# Mutations in a minibinder against a Streptomyces carboxypeptidase regulatory-like domain-containing protein

The target was a carboxypeptidase regulatory-like domain-containing protein from Streptomyces, possibly represented here by a single domain. The binder was a helical protein of 83 residues.

Target sequence: MSTTVLTLASALTVTAASALDHRDRPAAPERLNATADYGSFDVLTRRTSGLRAKITETDGTPVAGLPVKFTVADEKALLCEATTDTDGYAECKASPLPPLPVSTIKLLTGGYDATFDGNPRYAPVSARNSIGVDMR

Starting design: GPRNILRRALKHLQKMLREHKGSGDNSKKNRKIIAMILFWIELVEAALASDDTEAELNAFIDFQKRAFRQDDEFKEALAILEQ

Computed backbone of the complex, before any changes:
Amino acid sequence: MSTTVLTLASALTVTAASALDHRDRPAAPERLNATADYGSFDVLTRRTSGLRAKITETDGTPVAGLPVKFTVADEKALLCEATTDTDGYAECKASPLPPLPVSTIKLLTGGYDATFDGNPRYAPVSARNSIGVDMR
Amino acid sequence: GPRNILRRALKHLQKMLREHKGSGDNSKKNRKIIAMILFWIELVEAALASDDTEAELNAFIDFQKRAFRQDDEFKEALAILEQ
């Protein structure tokens, strides 16, 4: 009964199991930063504009190629989708209002969310801003 | 309550609409004012027709207050909402 072999086997098993468990577990996705711009609503066309997000790594490095969903704040009601460019920006250039009255009221009172749902490399992130009515 | 506030605001917006439409002003600014009055009328009418709670109607009133503070043309409508 080699206690040394069982002890080494137990230590190696724990170490090997820990190493195998660590190797089989994906690294935690990287955290991101996001900001969202103050949007605008055009009363003549009844369209929103300037809904734009910037996504960066925590050090400020922009991240391209991330799909971003623009929704009414706190809701799933989709306004548009866009993918971040090389400067890390995703933008809805123009969007019609969601149906009256509830989704439109909620958009204009609570603003919009810009959300990246995450992928194996990057953790999910969202940002929010309001929409102003431009009377100029 | 909030429905009475919205009904009074609606009557004022309807008055504003008649005045701006009847003014003879064909400028882009006046067309935007008319479009905005029409937009607010539609929102107030939808809110009044809904079964929304008092809290939801107050949130809508707060939205209108913020929008009207940003435009001198809507000062009287703001005064109604702040009653």
């Amino acid at each position: 009964m080699s206690t040394t072999v069982l002890t080494l086997a137990s230590a190696l098993t724990v170490t090997a199991a820990s190493a195998l468990d660590h190797r089989d577990r994906p690294a935690a996705p990287e955290r991101l930063n996001a900001t969202a711009d103050y949007g605008s609503f055009d009363v003549l066309t009844r369209r929103t504009s300037g809904l734009r997000a910037k996504i960066t790594e925590t050090d400020g490095t922009p991240v391209a190629g991330l799909p971003v969903k623009f929704t009414v704040a706190d809701e799933k009601a989709l306004l548009c989708e866009a993918t971040t460019d090389t400067d890390g920006y995703a933008e809805c250039k123009a969007s019609p209002l969601p149906p009256l009255p509830v989704s439109t009221i909620k958009l204009l009172t609570g603003g919009y969310d810009a959300t990246f749902d995450g992928n194996p490399r990057y953790a999910p992130v969202s940002a929010r801003n309001s929409i102003g009515v431009d009377m100029r | 309550g909030p429905r009475n506030i919205l009904r009074r605001a609606l009557k004022h917006l309807q008055k504003m609409l008649r005045e701006h439409k009847g003014s003879g002003d064909n400028s882009k600014k006046n067309r935007k004012i008319i479009a905005m009055i029409l937009f607010w009328i539609e929102l107030v009418e939808a809110a009044l027709a809904s079964d929304d709670t008092e809290a939801e109607l107050n949130a809508f009133i707060d939205f209108q207050k913020r929008a009207f503070r940003q435009d001198d043309e809507f000062k009287e409508a703001l005064a109604i909402l702040e009653q």

The site on the target comprised Pro101, Val102, Thr104, Ile105, Leu108 and Thr109 in helices, Phe41, Arg46, Val133 and Asp134 in strands, and Val43, Leu44 and Met135 in loops. All structures and binding outcomes described here were computed rather than measured. Each mutation was made in the best design so far, called the working design.

## Design 1: F39E

Relative to the starting design, F39E made the predicted interaction with the target much weaker. Phe39, in binder helix 2, had rested against target Phe41, Arg46, Leu97, Thr104 and Leu108, whereas the mutant could not be placed reliably. Exchanging an aromatic ring for a carboxylate probably removed packing and forced a charge into a largely nonpolar patch. Phe39 was retained.

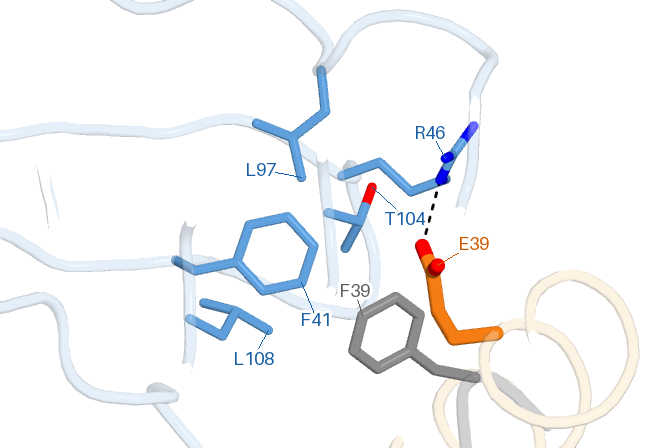
F39E with target Phe41, Arg46, Leu97, Thr104 and Leu108, showing the old side chain in gray, the new one in orange and target residues in blue. The close-ups each come from a single predicted structure, whose polar contacts are dashed; a bond that most other predictions lack is treated as absent in the text.

## Design 2: E42V

E42V, when placed in the working design, appeared unfavorable to predicted binding. Glu42 of binder helix 2 had formed a salt bridge with target Arg46 and touched target Leu100. No dependable binding geometry emerged with valine, whose short, neutral side chain cannot replace that charge pairing. The mutation was dropped.

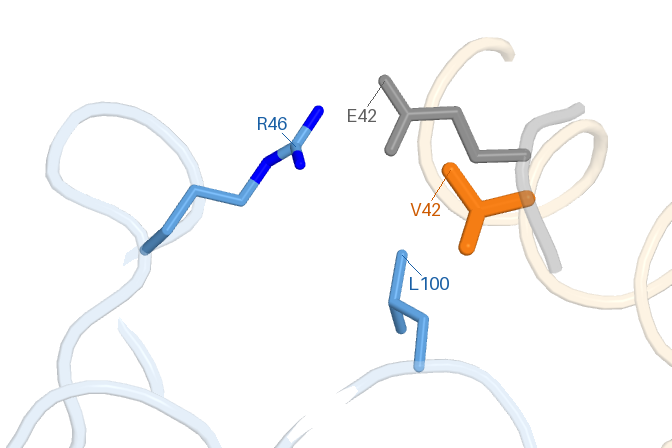
E42V, laid onto the earlier design's pose, with target Arg46 and Leu100.

## Design 3: K32V

The K32V binder was predicted to bind more weakly than the working design. Lys32, in binder helix 2, had lain against target Val43 and Leu44; the mutant's placement was uncertain. Although those neighbors are hydrophobic, valine may have fitted poorly because its branched side chain is unfavorable in a helix. It was not adopted.

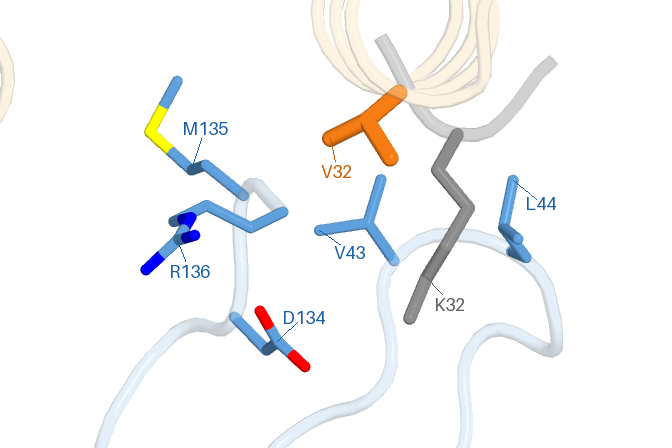
K32V with target Val43, Leu44, Asp134, Met135 and Arg136.

## Design 4: E42Y

Compared with the working design, E42Y weakened the modelled interaction and was set aside. Tyrosine could in principle cover target Leu100, as binder Glu42 had, but it lacks the charge to pair with target Arg46. The mutant's contacts could not be assigned with confidence.

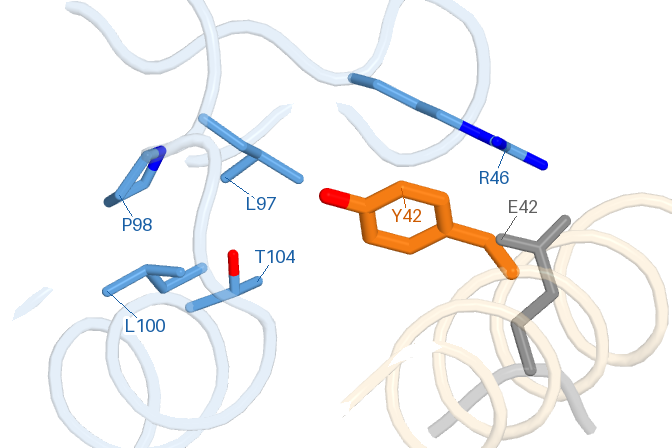
E42Y with target Arg46, Leu97, Pro98, Leu100 and Thr104.

## Design 5: E42F

In the working design, E42F seemed detrimental to computed binding. Phenylalanine offered no substitute for the salt bridge to target Arg46, and the complex was poorly defined. Since small, aromatic and hydroxyl-bearing neutral replacements all fared worse, the charge of binder Glu42 was probably what mattered. Glutamate was kept.

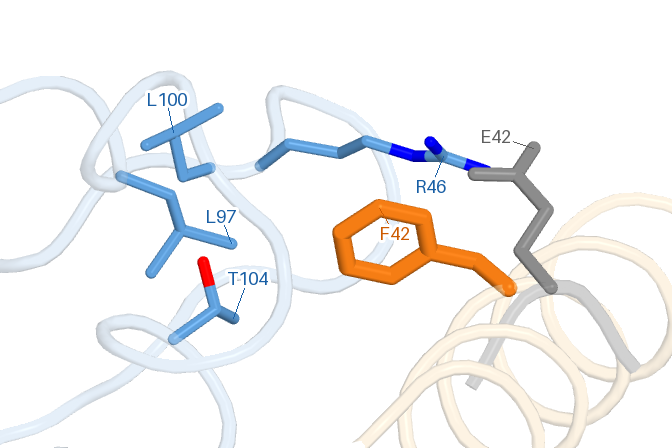
E42F with target Arg46, Leu97, Leu100 and Thr104.

## Design 6: L43P

With L43P, the binder was expected to bind far more weakly than the working design. Leu43 of binder helix 2 had only grazed target Leu100 and Ile105, yet the mutant had no reliable docking position. Proline lacks a backbone amide hydrogen and probably distorted the helix carrying binder Phe39 and Glu42. Leucine stayed.

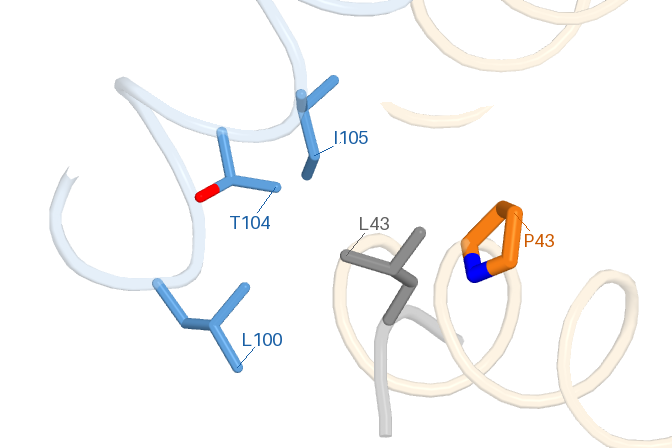
L43P, laid onto the earlier design's pose, with target Leu100, Thr104 and Ile105.

## Design 7: A35Y

Relative to the working design, A35Y made the predicted interaction weaker. Ala35, in binder helix 2, had sat against target Val43 and Leu44. A tyrosine ring may have been too bulky so close to that loop, although the mutant's orientation was too uncertain to confirm a clash. Alanine was retained.

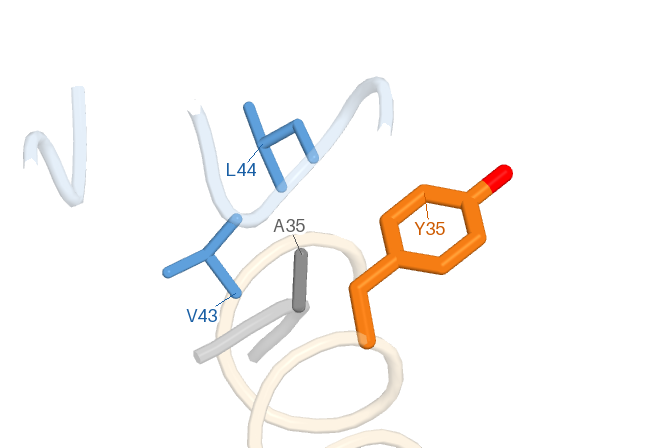
A35Y with target Val43 and Leu44.

## Design 8: F74Y

F74Y appeared strongly unfavorable to predicted binding in the working design and was discarded. Phe74, in a binder loop, had made only marginal contact with target Met135, and the mutant gave no trustworthy complex. So light a contact did not explain so large an effect; the added hydroxyl may have disturbed packing within the binder.

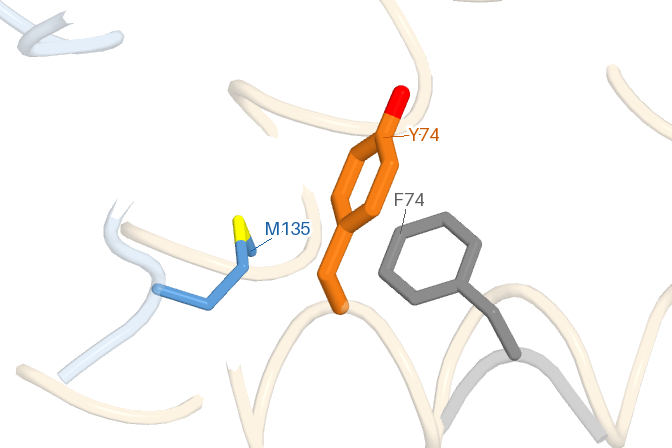
F74Y, laid onto the earlier design's pose, with target Met135.

## Design 9: D71V

The D71V binder was predicted to bind more strongly than the working design. Asp71, in a binder loop, had scarcely reached target Met135, whereas valine packed against it, plausibly because a nonpolar side chain suits methionine better than a carboxylate does.

The binder also shifted on the target. Its Phe39 gained contact with target Val43, its Trp40 with target Met135, and its Phe63 with target Val133. Binder Lys32 and Ala35 left target Val43, and binder Phe39 left target Leu97. The benefit may therefore have extended beyond the mutated residue. This variant became the working design.

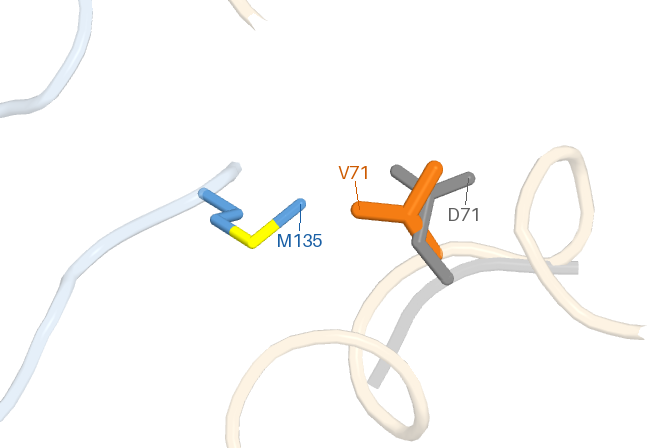
D71V with target Met135, the old binder laid onto the new pose.

## Design 10: F74Y in the D71V background

Relative to the new working design, F74Y weakened the computed interaction. Binder Phe74 now packed against target Met135, but tyrosine held no lasting contact with the target. Binder Gln70 also lost its hydrogen bonds to the backbone of target Val133 and Met135, although binder Phe39 gained contact with target Leu108. The hydroxyl seemed poorly tolerated in both backgrounds, and phenylalanine was kept.

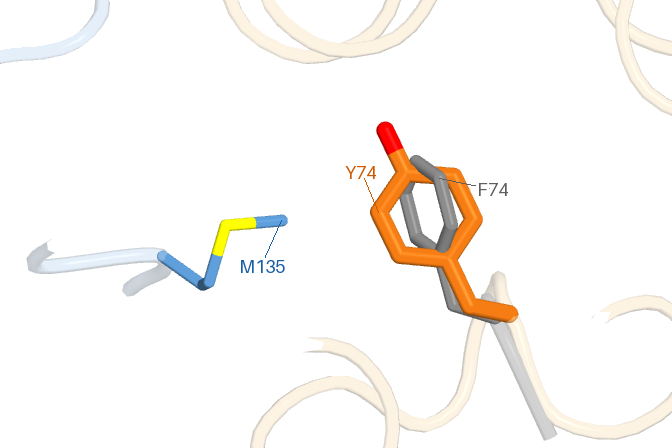
F74Y with target Met135.

## Design 11: L43F

L43F, when introduced into the working design, seemed unfavorable to modelled binding. In the shifted complex, binder Leu43 lay against target Thr104 and Ile105, while phenylalanine kept only the Ile105 contact. The flat, larger ring probably matched this helical surface less well than leucine, which was retained.

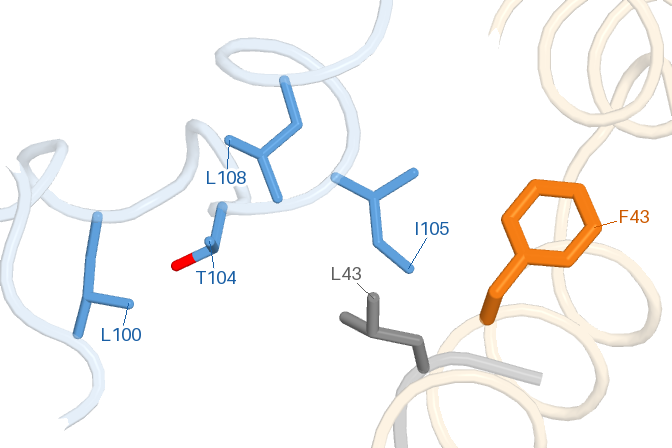
L43F with target Leu100, Thr104, Ile105 and Leu108.

## Design 12: F68I

The F68I binder was predicted to bind much more weakly than the working design. Phe68, in binder helix 3, had contacted target Met135; isoleucine made no persistent target contact, and the binder moved. Binder Trp40 lost target Met135, and binder Gln70 lost its hydrogen bonds to the target backbone at Val133 and Met135.

New packing of binder Lys32 on target Met135 and binder Phe39 on target Leu108 did not compensate, nor did a hydrogen bond from binder Arg66 to the backbone of target Thr109. The ring may have helped to position neighboring binder residues. The mutation was rejected.

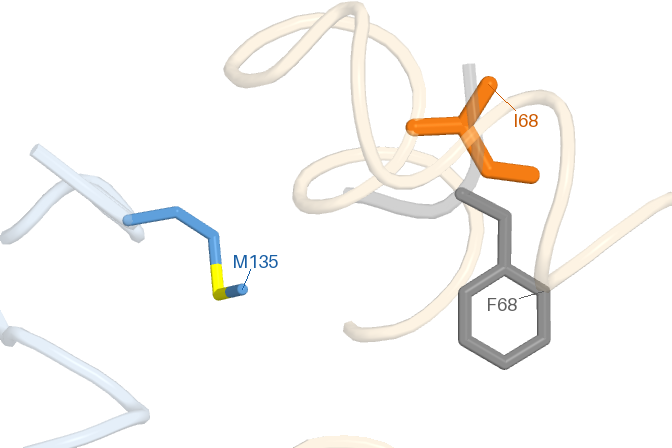
F68I with target Met135.

## Design 13: E56D

Against the working design, E56D made the predicted interaction neither appreciably stronger nor weaker. Neither glutamate nor aspartate at this position in binder helix 3 engaged the target consistently, and the negative charge was conserved. The mutation was not carried forward.

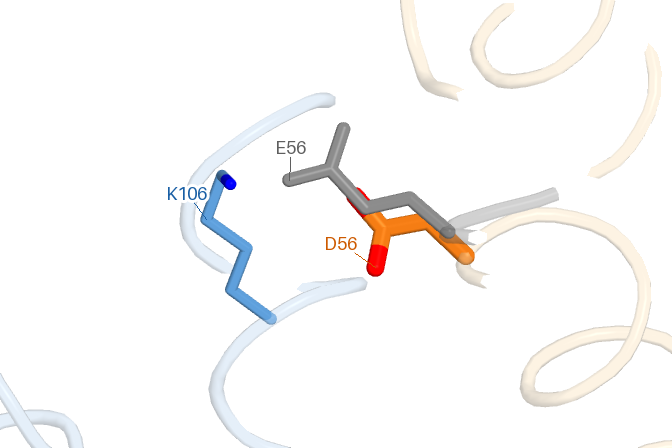
E56D with target Lys106.

## Design 14: A79K

A79K appeared inconsequential for predicted binding in the working design. Position 79, in binder helix 4, lay away from the interface with either side chain, which probably explained why added length and charge mattered little. Alanine remained.

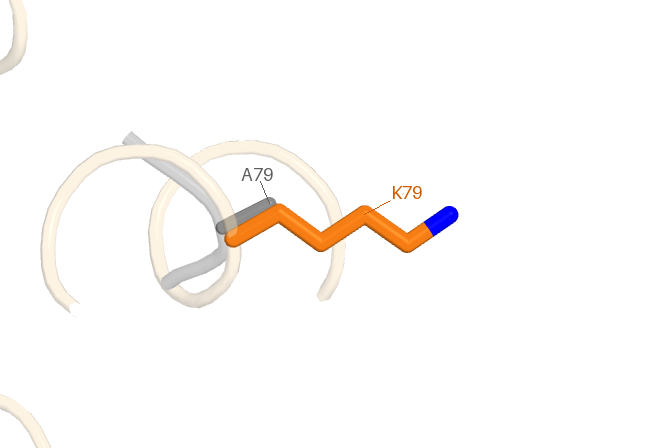
A79K, with no target residue close enough to be drawn.

## Design 15: K32D

With K32D, the binder was predicted to bind far more strongly than the working design. Lys32 of binder helix 2 had packed against target Leu44 and hydrogen-bonded to the backbone of target Arg136. Aspartate kept only the Leu44 contact, and binder Phe68 ceased to touch target Met135, so the contacts did not explain the gain.

One possibility is that a negative charge suited the neighborhood of target Arg136 better than a positive one, although no salt bridge was seen. This would fit the result with neutral valine, albeit in an earlier background. K32D joined D71V in the working design.

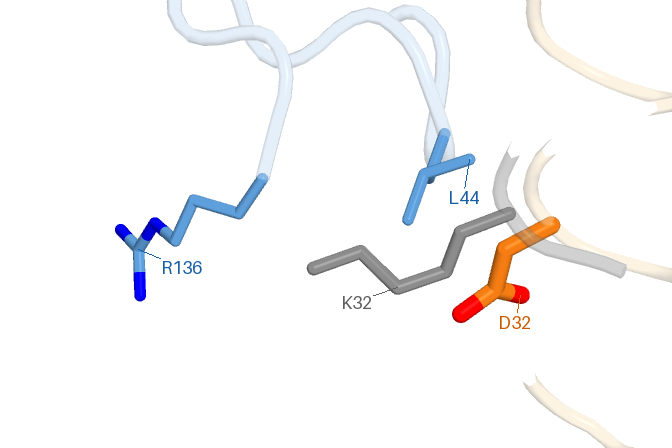
K32D with target Leu44 and Arg136.

## Design 16: F63V

Relative to the working design, F63V strengthened the predicted interaction. Phe63, in binder helix 3, had contacted target Leu108 and Val133, whereas valine contacted target Leu108 and Thr109. Binder Trp40 now reached target Val133, binder Leu43 reached target Pro101, and binder Ala59 reached target Thr109. Binder Met36 lost target Val43, and binder Phe60 lost target Thr109. The smaller hydrophobic residue may have let the surrounding side chains settle more snugly on the target. F63V was carried forward.

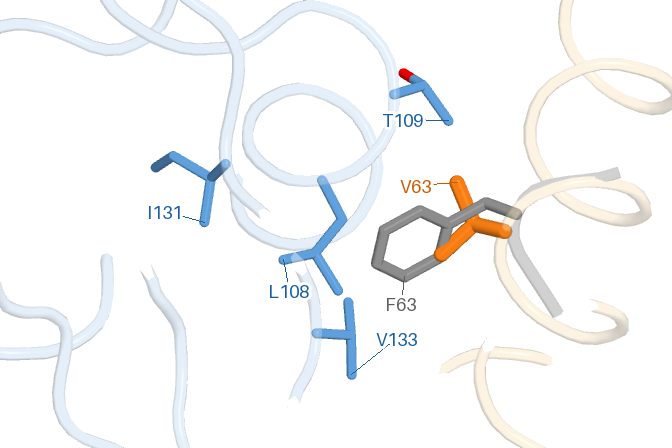
F63V with target Leu108, Thr109, Ile131 and Val133.

## Design 17: H20Y

H20Y, when placed in the working design, seemed immaterial to computed binding. Neither histidine nor tyrosine at this position in binder helix 1 maintained contact with the target, so the larger ring apparently added nothing to the interface. Histidine was kept.

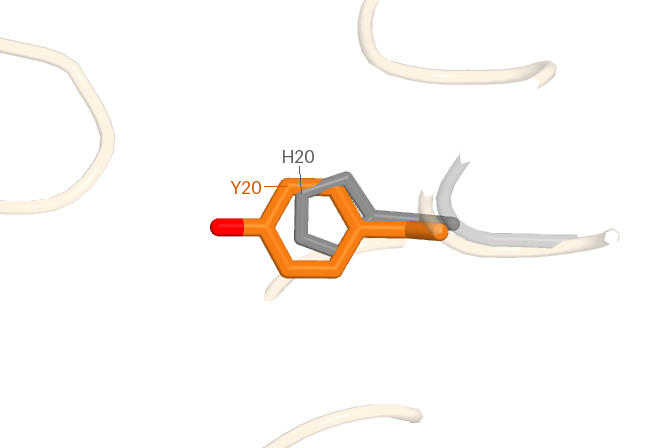
H20Y, with no target residue near enough to be shown.

## Design 18: A9L

The A9L binder was expected to bind about as strongly as the working design. Ala9, also in binder helix 1, had no stable contact with the target, and the longer leucine made none either. The mutation was not adopted.

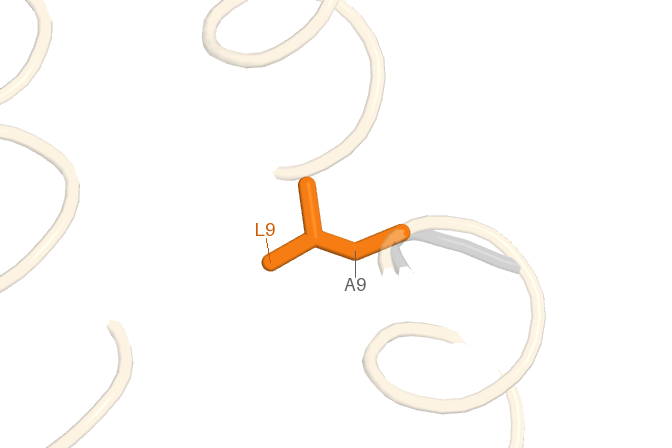
A9L, with no target residue close enough to be drawn.

## The final design and what the target favored

The best design overall was design 16, which combined D71V, K32D and F63V. It was predicted to bind far more strongly than the starting design, and its interface was modelled with confidence.

Final design: GPRNILRRALKHLQKMLREHKGSGDNSKKNRDIIAMILFWIELVEAALASDDTEAELNAFIDVQKRAFRQVDEFKEALAILEQ

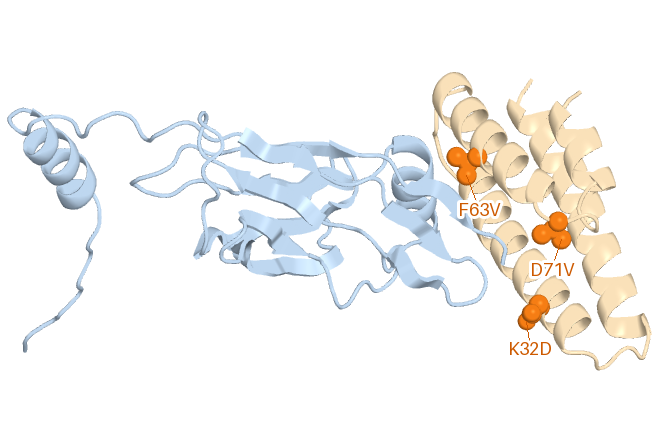
The whole final complex, with the target in pale blue, the binder in pale orange and the side chains that differ from the start as orange spheres.

The predictions favored a mostly hydrophobic binder face with acidic residues at specific positions. On binder helix 2, aromatic Phe39 covered target Phe41, Val43 and Arg46, acidic Glu42 paired with target Arg46, and aliphatic Leu43 fitted target Pro101, Thr104 and Ile105. Aspartate was preferred at binder position 32, beside target Leu44. Binder Met36 lay against target Leu44 and Met135, and binder Ala46 against target Pro101.

On binder helix 3, Ala59, Phe60 and Val63 covered target Ile105, Leu108 and Thr109, with the smaller valine preferred to phenylalanine at position 63. Target Met135 was best served by nonpolar partners, including binder Trp40, Ala67, Val71 and Phe74, while binder Gln70 hydrogen-bonded to the target backbone at Val133 and Met135.

In the binder, the predictions disfavored an acidic residue at position 39 or 71, neutral hydrophobic replacements at 42, proline or phenylalanine at 43, tyrosine at 35 or 74, and lysine or valine at 32. They also disfavored isoleucine at 68, even though Phe68 was not part of the final interface. The mutations at binder positions 9, 20, 56 and 79, which made no steady target contact, left predicted binding essentially unchanged.